# A minibinder for a Citrobacter PapB/FocB family regulator

The target was a Citrobacter protein of the PapB/FocB family, transcriptional regulators of fimbrial expression.

Target sequence, possibly a single domain: KLQLLPGSLTPREFELFIALSSIRSKNAICALKDYYVNGHSRNTVCINNNVSQGYLSLKIKECAILNGKINALFNVYHKKHDIKISSDVL

Starting binder: MMSMLEHLIDMARHVLDGASGEMKRRPDALAEEFARRFFEDEEEEEEESLEETAAELFRRAIKVLLSE

Predicted structure:
């Protein structure tokens, strides 16, 4: 299960997560990296990246929504993994 | 987390490796076909929105692999 806690992501995990998202703004990506990878508080992230609390909160919510979609897909994957994936391509 | 994101990329890699050369040129079509096959069994009523979600995520995963 994917958990989006501050400081919980490695740089590689964060890059994969962002690539799966619709987030493309450099400012948003830098702020979110500071939050999820470096584990800084919301206030510290805002200061470090010159972004408002409201902007950061919006982007965190977008990440939480993506996290929920990934978890939902993975629940289905677990139920059908051995049957569908094995028969499909291997 | 490592297992989930890497599993999604790995599934996309398997699909891409098994795809014909022509299908590799059409990542959107490939993602939609894989998502459709993923939910081909009888869970019809609730799978439609999740199938669209899966197609979107597979599309993005395939694009990641093609850009590497």

The site on the target was a largely nonpolar helical surface, including Leu16, Phe17, Leu20, Leu73, Phe74, Val76 and Tyr77, together with the charged Glu13 and Lys69 and neighbouring loops. The 68-residue binder met it with helices 1, 3 and 4. All structures and outcomes here were predictions, and none was checked by experiment. Each mutant was built from, and compared with, the best design so far, called the reference.

1. The first mutant had proline in place of Met4, alanine in place of His7 and isoleucine in place of Thr53. Met4 had lain against target Lys1, Leu2 and Phe74, His7 against target Phe74, and Thr53 against target Lys69. The mutant ranked better and became the reference. Pro4 and Ala7 both met target Phe74, Ile53 kept its predecessor's partner, and binder Phe39 and Ala54 gained target Leu73. Smaller side chains may have let the helices settle closer, although binder Glu6 now approached the like charge of target Glu13.

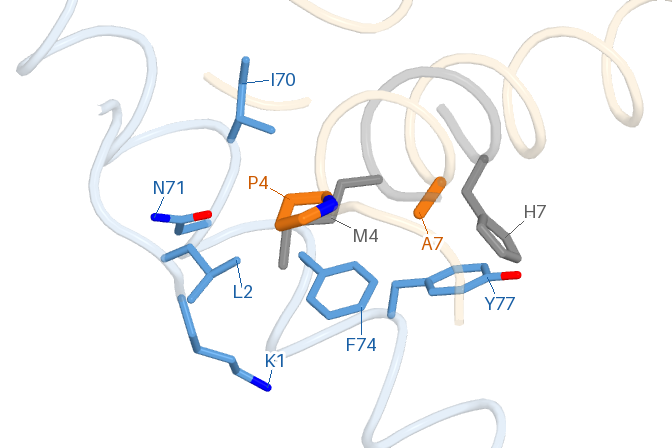
Proline and alanine in place of Met4 and His7, with old side chains gray, new ones orange and target residues, including Leu2 and Phe74, blue. These views use one predicted model apiece and draw its polar contacts as dashes; the text goes by what most predictions agree on, which may be fewer bonds.

2. Tyrosine went in place of Asp10, glutamine in place of Ile53 and valine in place of Arg60. Asp10 had no lasting partner, Ile53 touched target Lys69, and Arg60 lay against target Leu20, hydrogen-bonding to its backbone. The edits were predicted to diminish binding. The binder shifted, Gln53 only grazed the target, and Val60 met target Ala19 and Leu20 without the hydrogen bond. Losing that polar anchor plausibly contributed.

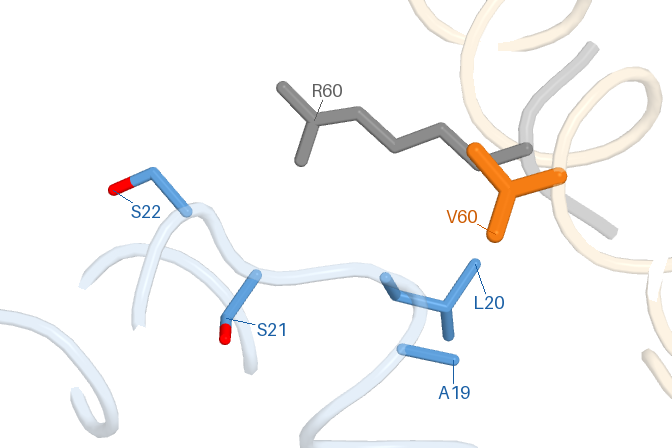
Valine in place of Arg60, beside target Ala19, Leu20, Ser21 and Ser22.

3. The sole edit was threonine in place of Ser3, a loop residue that brushed target Glu13. It was predicted to be tolerated, with no gain, and the reference stood. Thr3 skimmed target Glu13 and Phe74, so its extra methyl group probably buried little surface.

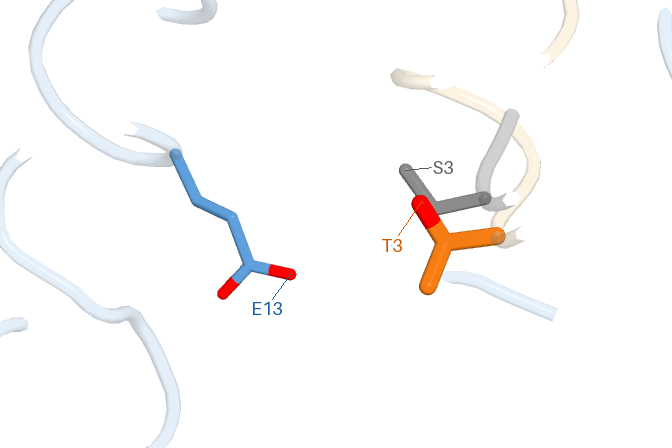
Threonine in place of Ser3, near target Glu13.

4. This mutant carried lysine in place of Pro4, glutamate in place of Asp41 and leucine in place of Ile53. Pro4 had rested on target Phe74 and Ile53 on target Lys69, while Asp41 made no regular contact. It came out far behind in the prediction. The binder could not be placed reliably on the target, leaving no contacts to explain the loss.

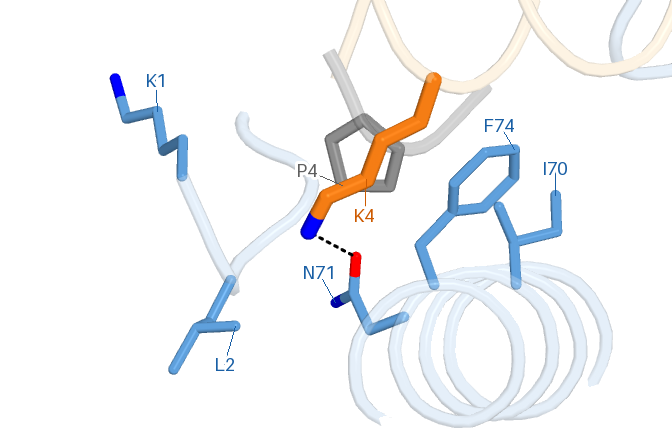
Lysine in place of Pro4, with target Leu2, Asn71 and Phe74.

5. The edits were tyrosine in place of Met2, lysine in place of Asp10 and methionine in place of Phe39. Met2 had grazed target Phe74, Asp10 had no stable partner, and Phe39 covered target Leu73 and Val76. The mutant ranked worse. Met39 kept only target Val76, while Tyr2 stayed marginal and Lys10 found no partner. Binder Leu57 picked up target Leu73, so the contacts gave no clear cause.

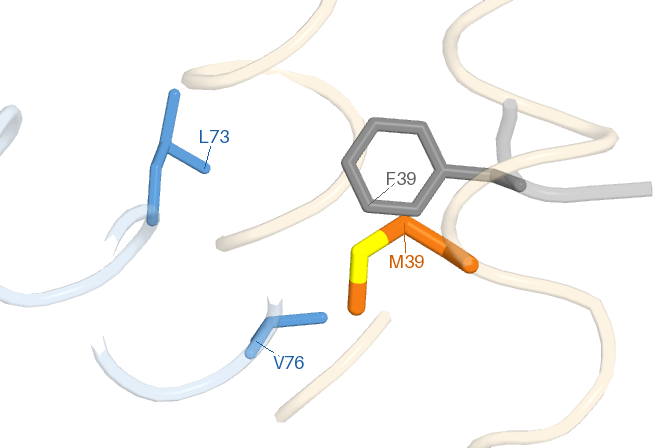
Methionine in place of Phe39, with target Leu73 and Val76.

6. Methionine in place of Phe39 was next tried alone, removing the ring that lay on target Leu73 and Val76. This mutant came out level with the reference and was not kept. Met39 again held only target Val76, but contacts appeared elsewhere with target Ile85 and Leu90, perhaps in compensation. The loss in mutant 5 therefore probably involved its edits at positions 2 or 10.

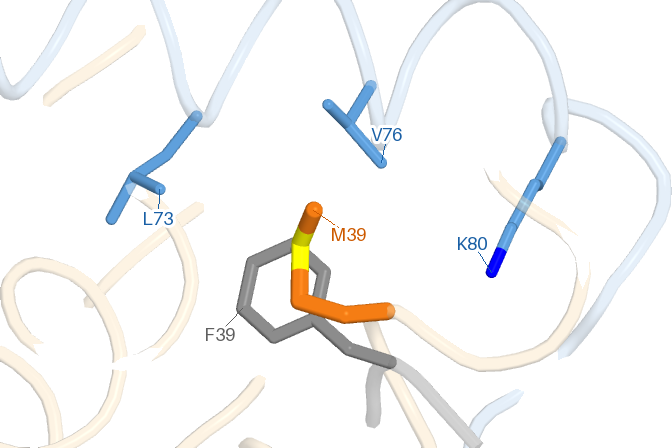
Methionine in place of Phe39, with target Leu73, Val76 and Lys80.

7. Asparagine was put in place of both Pro4 and Leu5, and alanine in place of Glu45. Pro4 had met target Phe74 and Leu5 target Glu13 and Phe17, whereas Glu45 had no consistent contact. The combination was predicted to be severely damaging. No dependable arrangement of the complex emerged. A likely reason was that polar amides, which are costly to strip of water, suited the two target rings poorly.

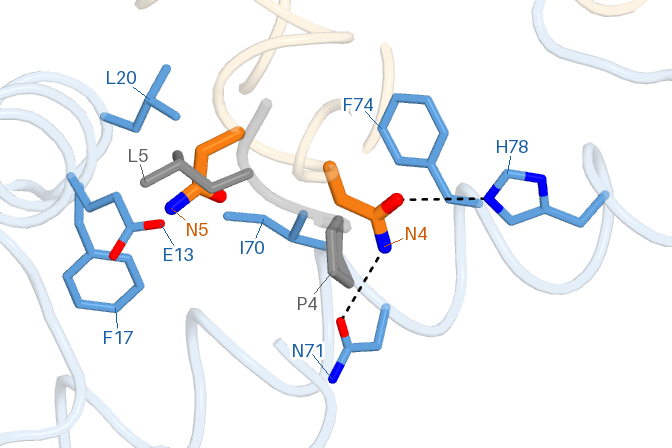
Asparagines in place of Pro4 and Leu5, with target Glu13, Phe17 and Phe74.

8. This mutant had tyrosine in place of Phe38 and serine in place of Leu57. Phe38 had nestled among target Leu73, Val76, Tyr77 and Lys80, with a backbone hydrogen bond to the last, and Leu57 had met target Lys69 and Ile70. It came out behind in the prediction. Both new residues made only glancing contacts, and the hydrogen bond disappeared. Either hydroxyl group may have been unwelcome on this greasy surface, and serine also filled less space.

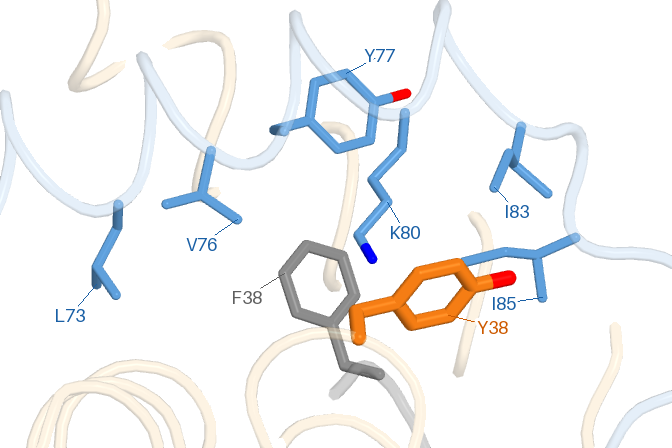
Tyrosine in place of Phe38, with target Leu73, Val76, Tyr77 and Lys80.

9. Leucine went in place of Pro4, which had touched target Phe74, and histidine in place of Leu5, which had touched target Glu13 and Phe17. The pair was predicted to diminish binding. Yet Leu4 added target Asn71, and His5 added target Leu16 and a hydrogen bond to the backbone of target Glu13. The contacts did not explain the result, though partly burying a polar imidazole may have carried a cost.

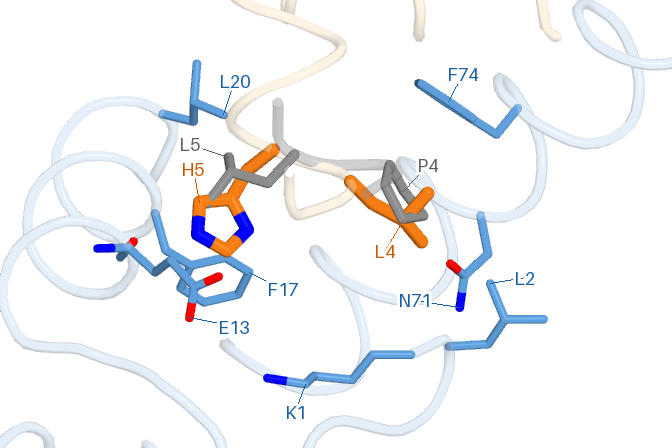
Leucine and histidine in place of Pro4 and Leu5, with target Glu13, Phe17, Asn71 and Phe74.

10. A single edit placed phenylalanine in place of Ile9, which had leaned on target Leu16. It was predicted to boost binding and was carried forward. Phe9 spanned target Leu16 and Leu20, and binder Pro4 gained target Leu2. The broad ring probably covered nonpolar surface beyond the reach of isoleucine.

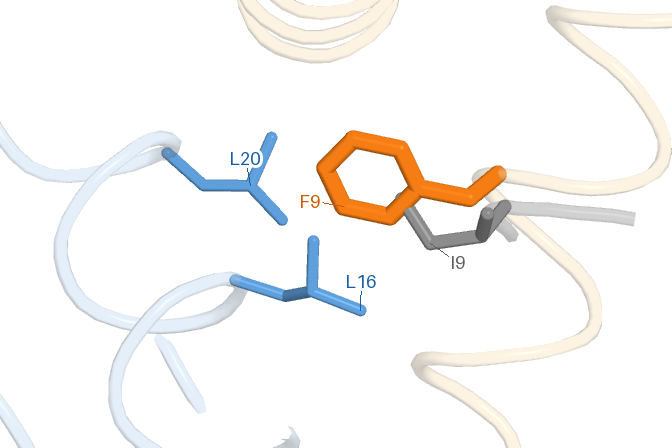
Phenylalanine in place of Ile9, beside target Leu16 and Leu20.

11. The edits were leucine in place of Phe38 and glutamate in place of Ser49. In this reference, Phe38 touched target Tyr77 and made a backbone hydrogen bond to target Lys80, while Ser49 lacked a partner. The mutant came out ahead in the prediction and became the reference. Leu38 kept the bond and fitted against target Val76, Lys80 and Ile83. Binder Phe58 gained target Leu73, although binder Glu48 lost a salt bridge to target Lys69. Leucine may have fitted better, but an indirect effect of Glu49, also without a partner, remained possible.

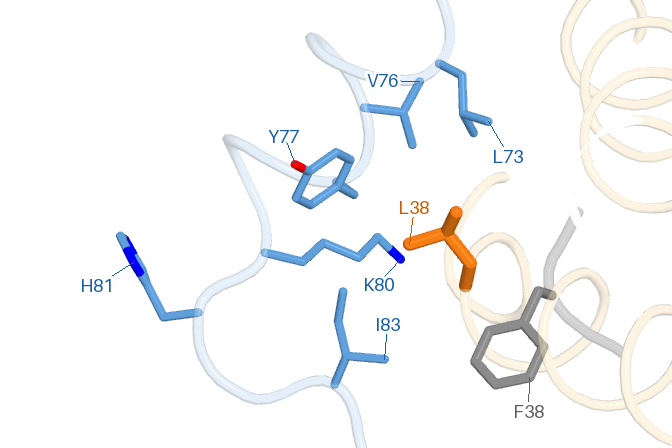
Leucine in place of Phe38, with target Val76, Tyr77, Lys80 and Ile83.

12. Isoleucine was put in place of Met11, which had rested on target Tyr77, and tryptophan in place of Glu68, which had formed a salt bridge with target Arg12. This design ranked worse. Ile11 kept the same partner and Trp68 reached target Leu16, but binder Val15 lost target Ile85. The missing charge pair may have mattered, as may the poorer helix preference of a β-branched residue.

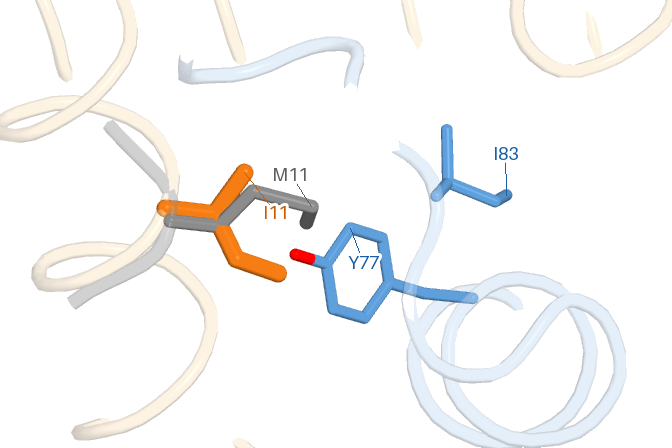
Isoleucine in place of Met11, near target Tyr77 and Ile83.

13. This mutant combined histidine in place of Gly18, leucine in place of Ala19 and tyrosine in place of Asp41. Gly18 had brushed target Ser87 and Asp41 target Lys80, while Ala19 had no regular contact. The set was predicted to diminish binding sharply. Of the new residues, only Leu19 found a partner, target Leu90. The contacts explained little, though bulky groups may have strained the binder's turns.

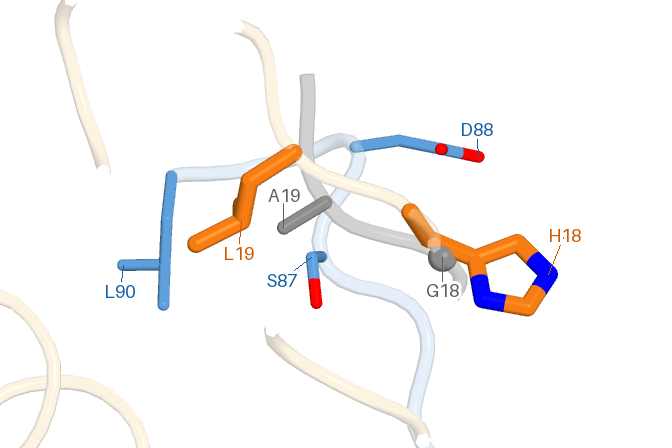
Histidine and leucine in place of Gly18 and Ala19, with target Ser87, Asp88 and Leu90.

14. Arginine went in place of Ala19, leucine in place of Asp41 and phenylalanine in place of Ile53. Ala19 had been free of the target, Asp41 had skimmed target Lys80, and Ile53 had lain along target Lys69. The mutant ranked far worse. Arg19 grazed target Leu90, Leu41 met target Ile83, and Phe53 stayed on target Lys69. With contacts mostly gained, the cost may have lain in the binder's own conformation.

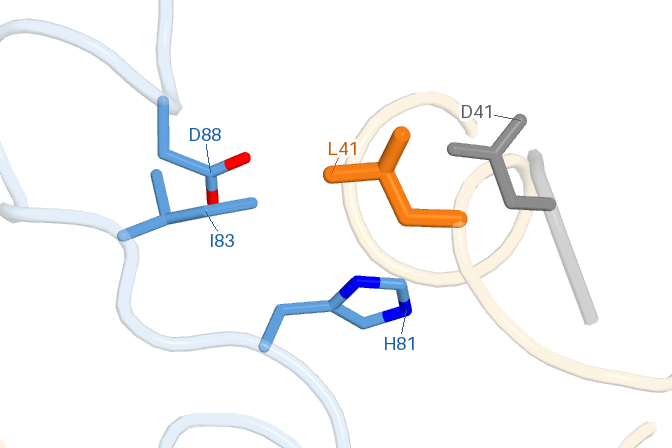
Leucine in place of Asp41, with the old binder laid onto the new pose, near target His81, Ile83 and Asp88.

15. Serine was put in place of both Met1 and His14, and methionine in place of Ile62. Only His14 had reached the target, lightly, at its Ile85. The edits were predicted to be advantageous, and all three entered the reference. None of the new residues held a lasting contact, so the interface offered no explanation, and the benefit was presumably indirect.

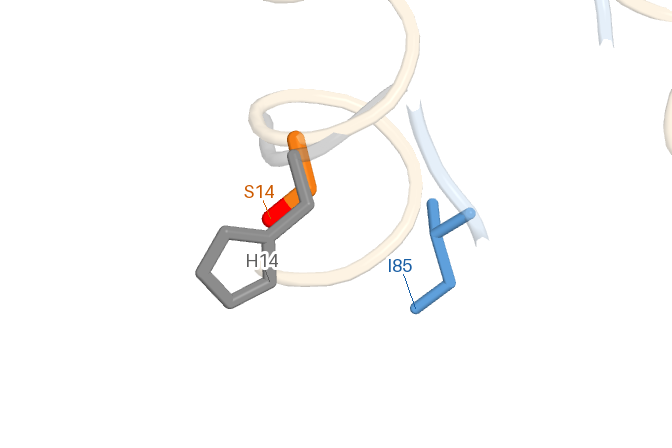
Serine in place of His14, near target Ile85.

16. The edits were isoleucine in place of Leu5, which had lain on target Glu13 and Phe17, and tryptophan in place of Asp41, which had brushed target Lys80. In the prediction, the mutant came out behind. Ile5 met target Leu16, Phe17 and Ile70, and Trp41 stayed peripheral. Binder Arg60 lost its hydrogen bond to the backbone of target Ser21, suggesting that the binder sat a little differently.

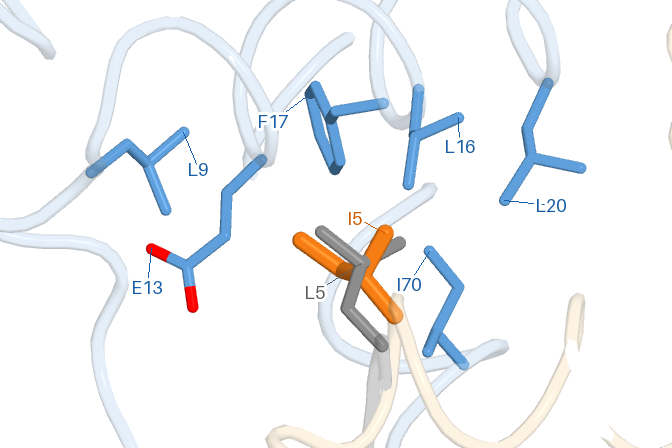
Isoleucine in place of Leu5, with target Glu13, Leu16, Phe17 and Ile70.

17. This mutant had glycine in place of Val15 and methionine in place of both Ala19 and Phe39. Val15 now had no stable partner, Ala19 grazed target Leu90, and Phe39 covered target Leu73 and Val76. The combination was predicted to be highly damaging. Gly15 and Met19 made no lasting contact, and binder Met39 and Leu8 both lost target Leu73. Since Met39 alone had been tolerated in an earlier reference, suspicion fell on a helix-loosening glycine or added bulk at position 19.

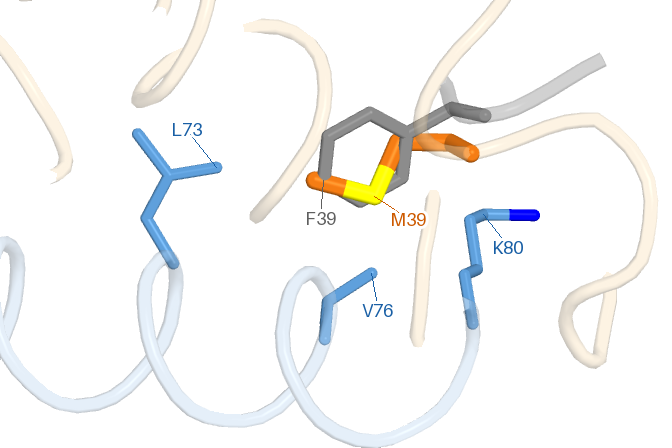
Methionine in place of Phe39, beside target Leu73, Val76 and Lys80.

18. Phenylalanine went in place of Leu8, histidine in place of Phe58 and proline in place of Arg60. Leu8 had bridged target Leu20 and Leu73, Phe58 had touched target Leu73, and Arg60 had hydrogen-bonded to target Leu20, Ser21 and Ser22. The mutant ranked far worse. Its position on the target was too uncertain to interpret. Proline could not supply arginine's hydrogen bonds and may have broken helix 4, though crowding at position 8 or polarity at 58 could also have contributed.

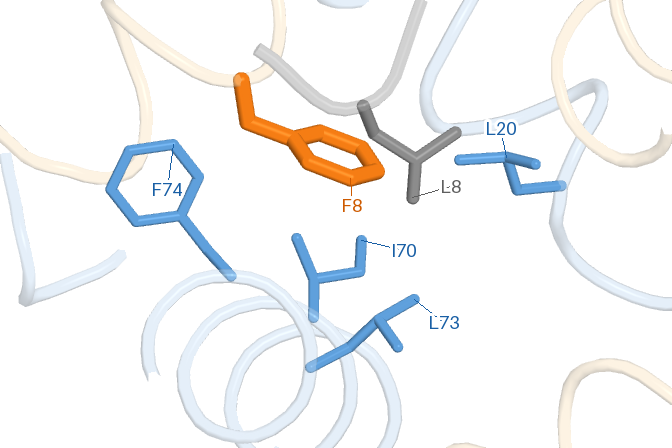
Phenylalanine in place of Leu8, with target Leu20, Ile70, Leu73 and Phe74.

The best design overall was mutant 15, which carried forward the edits of mutants 1, 10 and 11. It ranked far better than the starting binder, and its interface was predicted with confidence.

Final binder: SMSPLEALFDMARSVLDGASGEMKRRPDALAEEFARRLFEDEEEEEEEELEEIAAELFRRAMKVLLSE

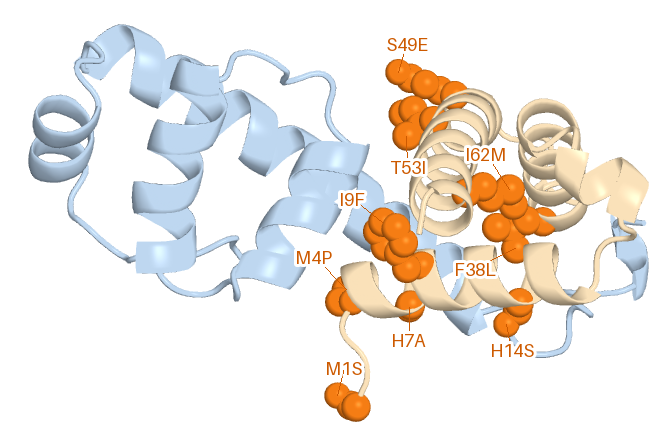
The final complex, with the target pale blue, the binder pale orange and side chains that differ from the start as orange spheres.

The predictions favored a closely fitted nonpolar face. On binder helix 1, compact Pro4 and Ala7 lay against target Phe74, Leu5 against target Phe17, Leu8 across target Leu20 and Leu73, and Met11 against target Tyr77. An aromatic ring at position 9, covering target Leu16 and Leu20, was the only gain traced to a single edit.

On helices 3 and 4, the predictions favored hydrophobic side chains at positions 38, 39, 54 and 58 around target Leu73 and Val76, with methionine tolerated at 39. Binder Phe34, Leu50 and Ile53 extended this face to target Ile85, Ala72 and Lys69, respectively. The polar anchors were binder Arg60, bonded to target Ser22 and the backbone of target Leu20 and Ser21, and the backbone of binder Leu38, bonded to target Lys80.

The predictions disfavored mutants that put polar residues at binder positions 4, 5, 53 or 57, removed Arg60, or enlarged the loop residues Ala19 and Asp41. Even nonpolar substitutes for Pro4, Leu5 and Ile53 appeared only in mutants that ranked worse. These cautions all came from combined edits and so did not single out any one residue, but together they suggested that fit counted for more than added contact.